# Shaping an antibody Fv against a DUF3276 family protein

A tyrosine in one loop of the target, a bacterial DUF3276 family protein, offers a binder both an aromatic ring to lean on and a hydroxyl for hydrogen bonding. The binder here is an antibody Fv.

Target sequence: MNVKNLTKGLKYKGEAEGKRQTYYVFEGSGYYFVISFKKNDPNTGNFNVVESDAVEYVLKKFSGSNGITAKDVFKASSKTRYFYGDLEALNVLYVLVATNRAKVDGRYKSMALYFNIK

Starting design: VH: QVQLQQSGPRLVRPSQTLSLTCAISGDSVTSSSAFWSWIRQSPSRGLEWLGRTIYNYRWRDDYAVSVKSRITVNPDTSRNQFTLQLNSVTPEDTALYYCAREPYRGPWSSQGFDYWGQGTLVTVSS VL: QSALTQPASVSGSPGQSITISCTGTSSDILLIFLVSWYQQHPDKAPKVLLYEVSKRPSGVSSRFSGSKSGNTASLTISGLQAEDQADYHCSSRAGRGGIVFGGGTKLTVL

Every structure and every change in binding described here is computed, not measured. Binder residues are marked heavy or light, and all others belong to the target. Numbering runs sequentially along each chain rather than following an antibody scheme.

1. Light L30V shortens a CDR-L1 leucine whose contacts are unknown, because the starting design has no reliable placement on the target. Does it help or harm binding? It harms predicted binding, and the start remains the current lead. The mutant cannot be placed either, so no contact explains the loss.

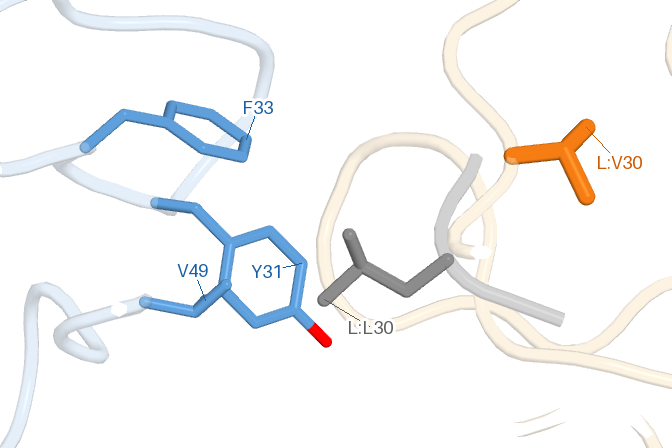
Light L30V is shown with target Y31, F33 and V49, with the old side chain gray, the new one orange and the target's residues blue. Only one of the repeated predictions is pictured each time, with dashes for its possible hydrogen bonds; the description keeps to bonds found in a majority of the models.

2. Heavy N56R/G106L puts a positive charge in CDR-H2 and replaces a flexible glycine in CDR-H3. Would binding suffer? Yes, it is predicted to suffer. The pose stays uncertain, and neither mutation can be blamed alone.

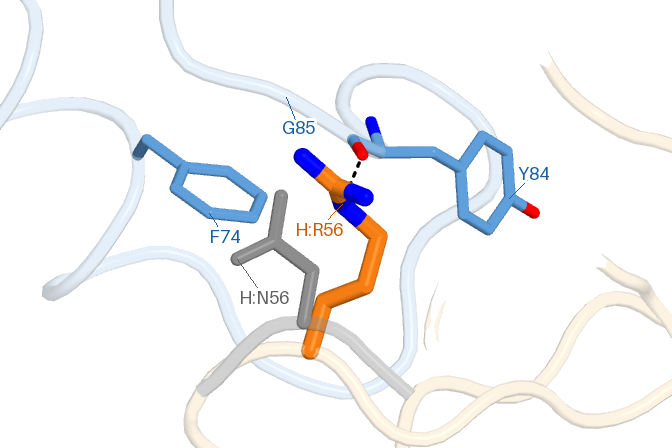
Heavy N56R is shown with target F74, Y84 and G85.

3. Heavy N56P/Y104R puts proline at the same CDR-H2 position and trades a CDR-H3 ring for a charge. Is this mutant likely to gain or lose affinity? It is expected to lose affinity. With no dependable pose, the cause remains open.

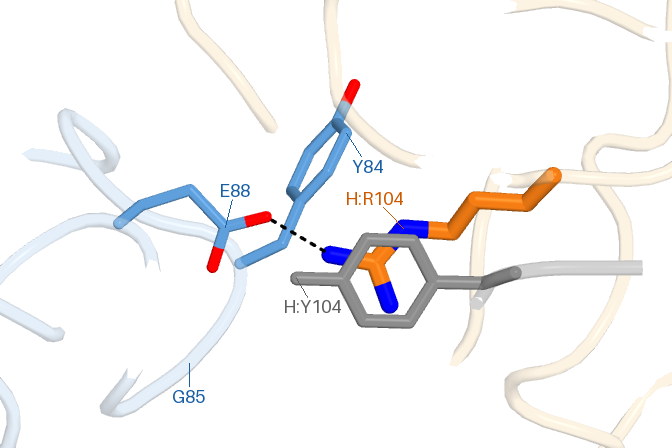
Heavy Y104R is shown with target Y84, G85 and E88.

4. Heavy Y104A/light G97R strips away that ring and adds an arginine to CDR-L3. Does the pair help, hurt or make no difference? It hurts in the prediction, again without a settled pose to interpret. The start is still the current lead.

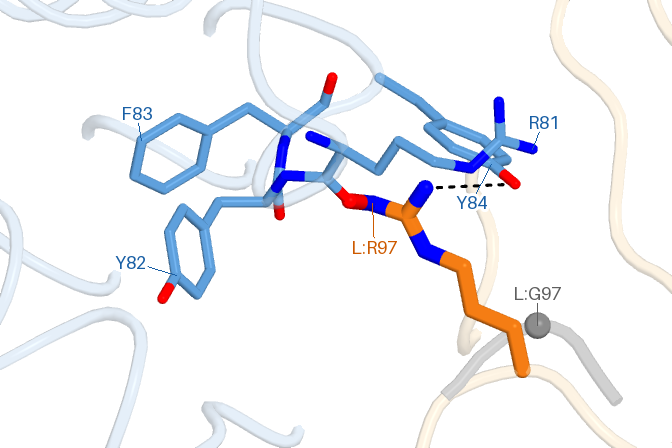
Light G97R is shown with target R81, Y82, F83 and Y84.

5. Heavy P107S replaces a rigid CDR-H3 proline with a small polar residue. Would you agree that this makes a better binder? Agreed: it is predicted to bind far better, and becomes the current lead. The Fv now takes a definite pose, with the serine hydrogen bonding to N48 on a target strand. Removing proline may free the loop to adopt a shape that fits, while serine supplies a polar group that proline lacks.

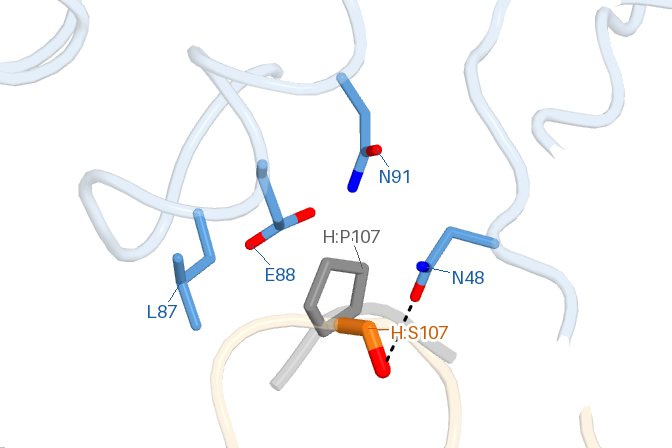
Heavy P107S is shown with target N48, L87, E88 and N91.

6. Heavy R58G removes a CDR-H2 side chain that rests against target S78. Is binding lower or higher afterward? Predicted binding is higher, and the mutation is carried forward. The glycine makes no lasting contact, but heavy Y104 now reaches target G85, while heavy D62 stops pressing on target Y84. A more flexible CDR-H2 may let the neighboring loop settle better.

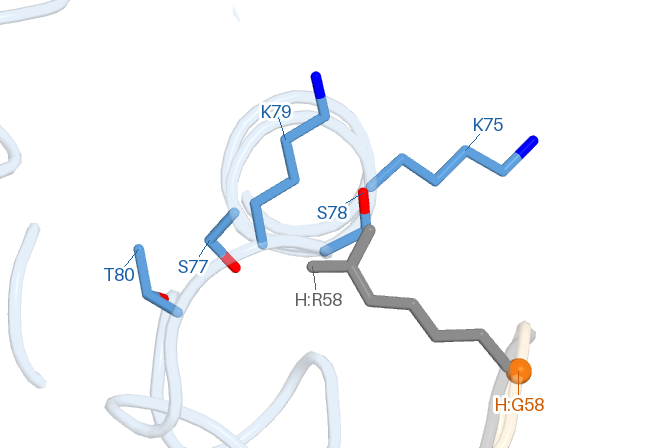
Heavy R58G is shown with target K75, S77, S78, K79 and T80.

7. Heavy N56L replaces an asparagine that lies against target F74 and hydrogen bonds to the backbone of Y84. Does this help or harm? It greatly harms modelled binding and is dropped. Leucine touches target Y84, as light R96 now does, but its side chain cannot hydrogen bond. Heavy Y57 also loses target K75, and heavy Y104 loses G85. The small amide probably positions the surrounding loops, consistent with the poor results of the mutants carrying arginine or proline here.

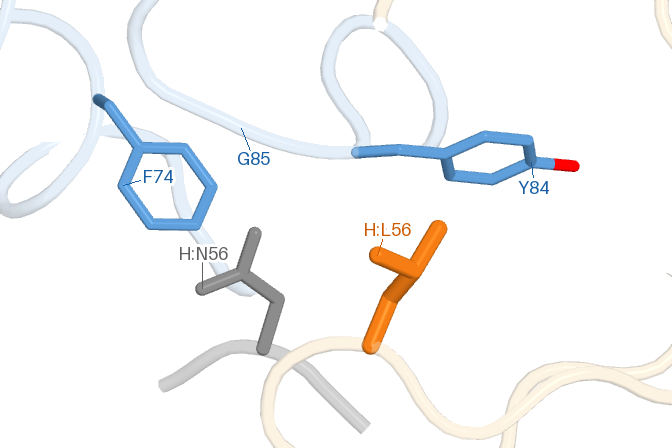
Heavy N56L is shown with target F74, Y84 and G85.

8. Heavy R60M changes a CDR-H2 arginine that lies across target F74, S78 and Y84 and hydrogen bonds to the backbone of F83. Would binding suffer? No, it is predicted to hold about steady, and the current lead stays. Methionine loses the hydrogen bond but covers the same surface, and heavy D62 regains target Y84. A long side chain seems to matter more here than charge.

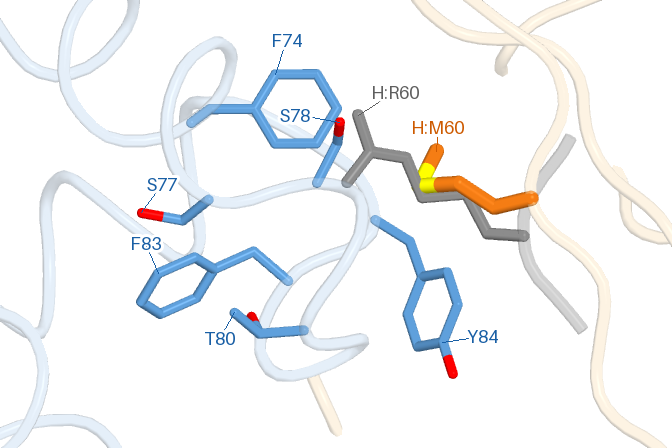
Heavy R60M is shown with target F74, S78, F83 and Y84.

9. Heavy Y104M/W108Y alters two CDR-H3 aromatics. The tyrosine sits against target Y84, G85 and E88, hydrogen bonding to E88 and the G85 backbone, while the tryptophan covers target Y31, V49 and E51. Is a gain or a loss of affinity likely? A large loss is predicted, and the pair is discarded. Methionine only grazes target Y84, which heavy I54 no longer contacts. The new tyrosine keeps V49 and hydrogen bonds to E51, but misses Y31. Both positions give up contact, so either could be responsible.

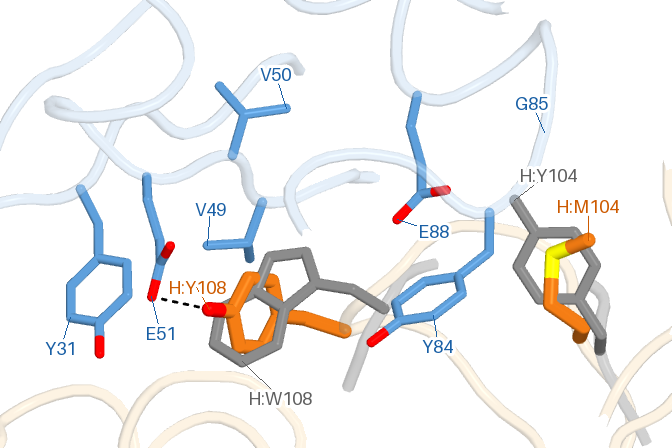
Heavy Y104M/W108Y is shown with target Y31, V49, E51, Y84, G85 and E88.

10. Heavy Y57A/Y104F removes a CDR-H2 ring that meets target F74 and K75, along with the hydroxyl of the tyrosine beside G85 and E88. Is the pair helpful, hurtful or neutral? It hurts computed binding and is not kept. Alanine retains only F74. Phenylalanine still meets target Y84 and E88, but the hydrogen bonds to G85 and E88 vanish. Those bonds, the lost K75 contact or both may explain the decline.

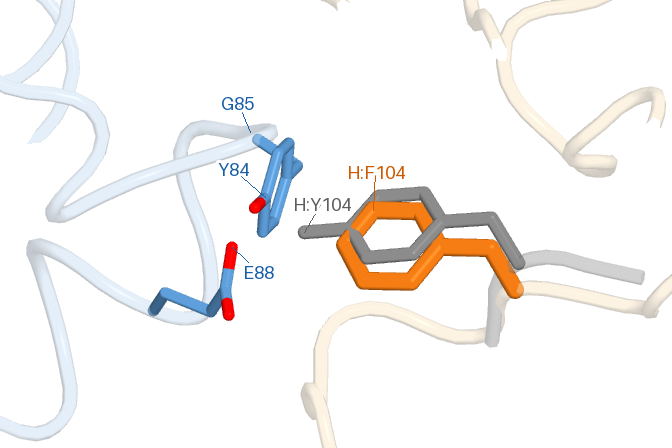
Heavy Y104F is shown with target Y84, G85 and E88.

11. Heavy S107H/light I29N changes a serine that, in the current lead, only brushes target E88, and a CDR-L1 isoleucine that skims L10, G28 and S29. Would you agree that the mutant binds better? Yes, the prediction agrees, and both mutations join the current lead. Histidine hydrogen bonds to target N48, while the new asparagine has no consistent partner. Target E51 gains a hydrogen bond from heavy W108 and a salt bridge with light R93. Histidine may reach N48 more easily than serine, though neither mutation is tested alone.

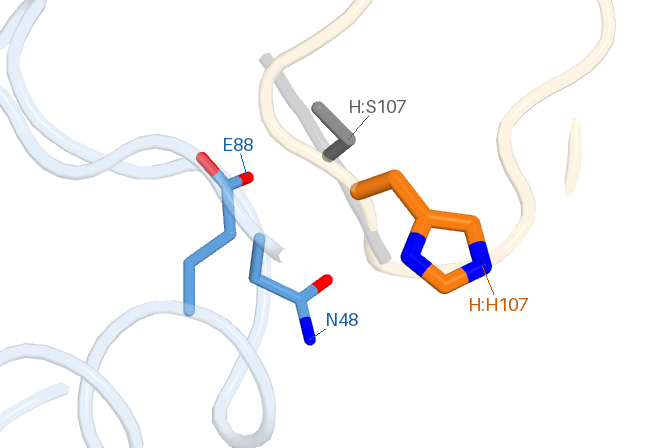
Heavy S107H is shown with target N48 and E88.

12. Heavy F35M/light F33W replaces a CDR-H1 phenylalanine touching target Y84 and a CDR-L1 phenylalanine touching L6. Does binding end up lower or higher? It is predicted to be lower, so both phenylalanines stay. Methionine keeps Y84, and tryptophan spreads over target M1, N5, L6 and F47. Heavy R52 engages Y84 and heavy H107 presses on N48, yet target E51 loses its hydrogen bond and salt bridge. The added contacts apparently do not repay what is disturbed.

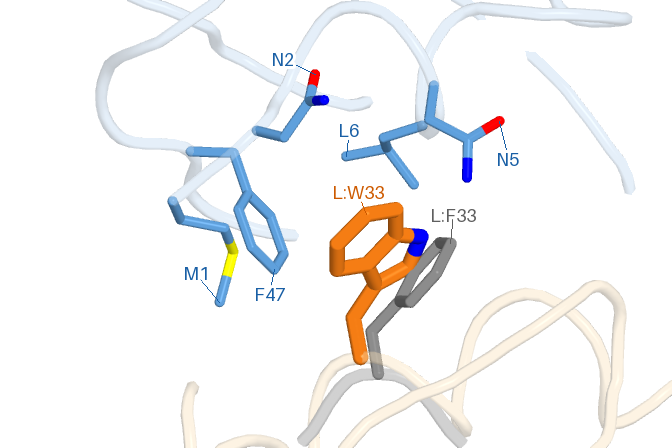
Light F33W is shown with target M1, N5, L6 and F47.

13. Heavy R52V/H107Q changes a CDR-H2 arginine at the edge of target Y84 and the histidine bonded to N48. Does this help or harm? It severely harms predicted binding and is set aside. Glutamine still bonds to N48 and valine still grazes Y84, so the local contacts explain little. Farther off, light R96 gains contact with target Y84 but loses its salt bridge to D53, and E51 loses its bonds to heavy W108 and light R93. One or both mutations may shift how the two chains sit on the target.

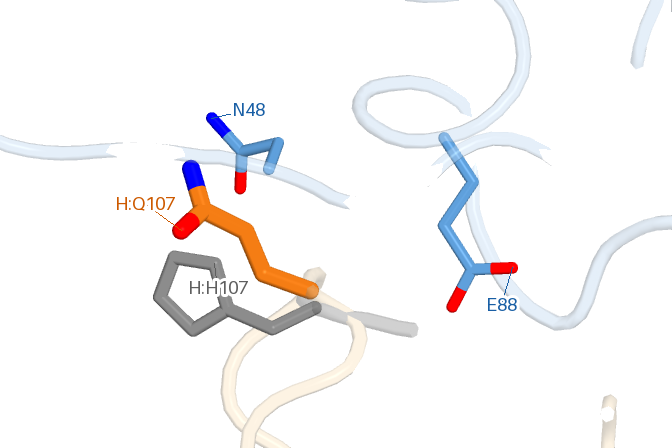
Heavy H107Q is shown with target N48 and E88.

14. Light L34I moves the branch point of a CDR-L1 side chain resting on target F47. Would binding suffer? No, it is expected to stay about the same, and the current lead is unchanged. Isoleucine keeps F47, while light I32 picks up target Y31 and V49 without evident benefit. Either hydrophobic shape seems adequate.

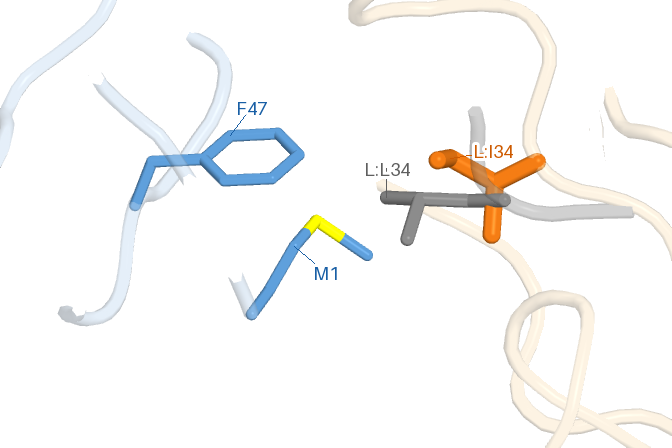
Light L34I is shown with target M1 and F47.

15. Heavy Y57P replaces the ring lying against target F74 and K75. Is affinity likely to rise or fall? It is predicted to fall sharply, so the tyrosine stays. Proline scarcely reaches F74, heavy Y104 no longer presses on target G85, and heavy W108 leaves E51. New light chain contacts with target Y31, F33 and V49 do not compensate. As with alanine, losing the ring probably costs something, and proline may also distort the loop.

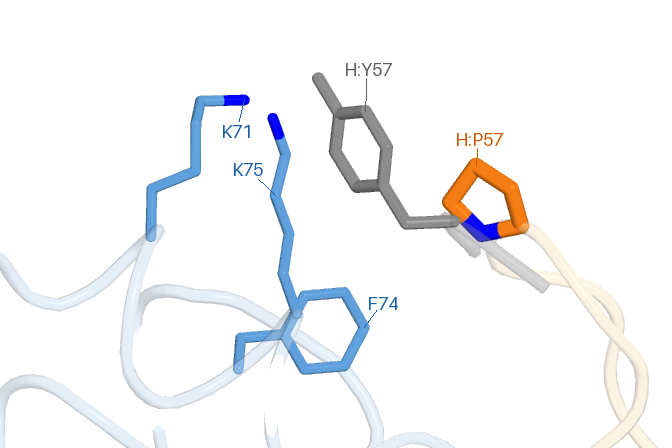
Heavy Y57P is shown with target K71, F74 and K75.

16. Heavy N56D/light L31Y puts an acid in place of the asparagine that meets target F74 and the Y84 backbone, and enlarges a CDR-L1 leucine touching target Y31. Does the pair help, hurt or change nothing? It badly hurts predicted binding and is dropped. The mutant has no reliable pose. Aspartate cannot donate a hydrogen bond as asparagine can, and tyrosine may crowd its site, but the effects cannot be separated.

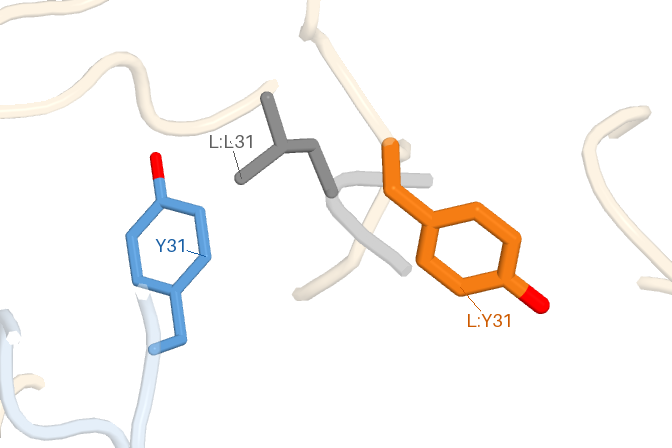
Light L31Y is shown with target Y31, with the mutant laid onto the earlier design's pose.

The best design overall is mutant 11, which differs from the start by heavy R58G/P107H and light I29N. It has a confidently modelled interface and is predicted to bind far better than the start.

Final design: VH: QVQLQQSGPRLVRPSQTLSLTCAISGDSVTSSSAFWSWIRQSPSRGLEWLGRTIYNYGWRDDYAVSVKSRITVNPDTSRNQFTLQLNSVTPEDTALYYCAREPYRGHWSSQGFDYWGQGTLVTVSS VL: QSALTQPASVSGSPGQSITISCTGTSSDNLLIFLVSWYQQHPDKAPKVLLYEVSKRPSGVSSRFSGSKSGNTASLTISGLQAEDQADYHCSSRAGRGGIVFGGGTKLTVL

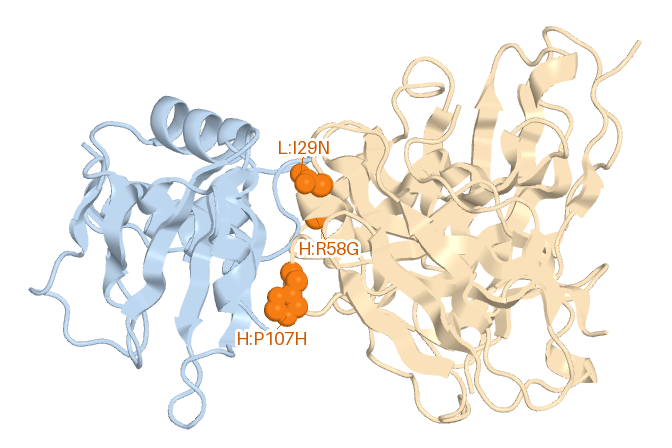
The whole final complex is shown with the target pale blue, the binder pale orange and the side chains that differ from the start as orange spheres.

The predictions favor a binder that surrounds target Y84 and nearby F74. Heavy F35 and I54 supply hydrophobic surface there, and heavy D62 a hydrogen bond. The preferred side chains appear to be a small neutral amide at heavy 56, a ring at heavy 57, a long chain at heavy 60, charged or not, and a tyrosine at heavy 104 that bonds to target G85 and E88. Glycine is favored over arginine at heavy 58, and a polar residue able to reach target N48 suits heavy 107.

Alongside, heavy W108 spans target Y31, V49 and E51. Hydrophobic light L30, L31, F33 and L34 meet target F33, Y31, L6 and F47 respectively, while light R93 and R96 pair with target E51 and D53. The predictions argue against proline at heavy 57 or 107, against replacing heavy N56 and, on the evidence of paired mutations only, against replacing heavy Y104. They also disfavor extra contact that comes at the expense of the bonds to target E51.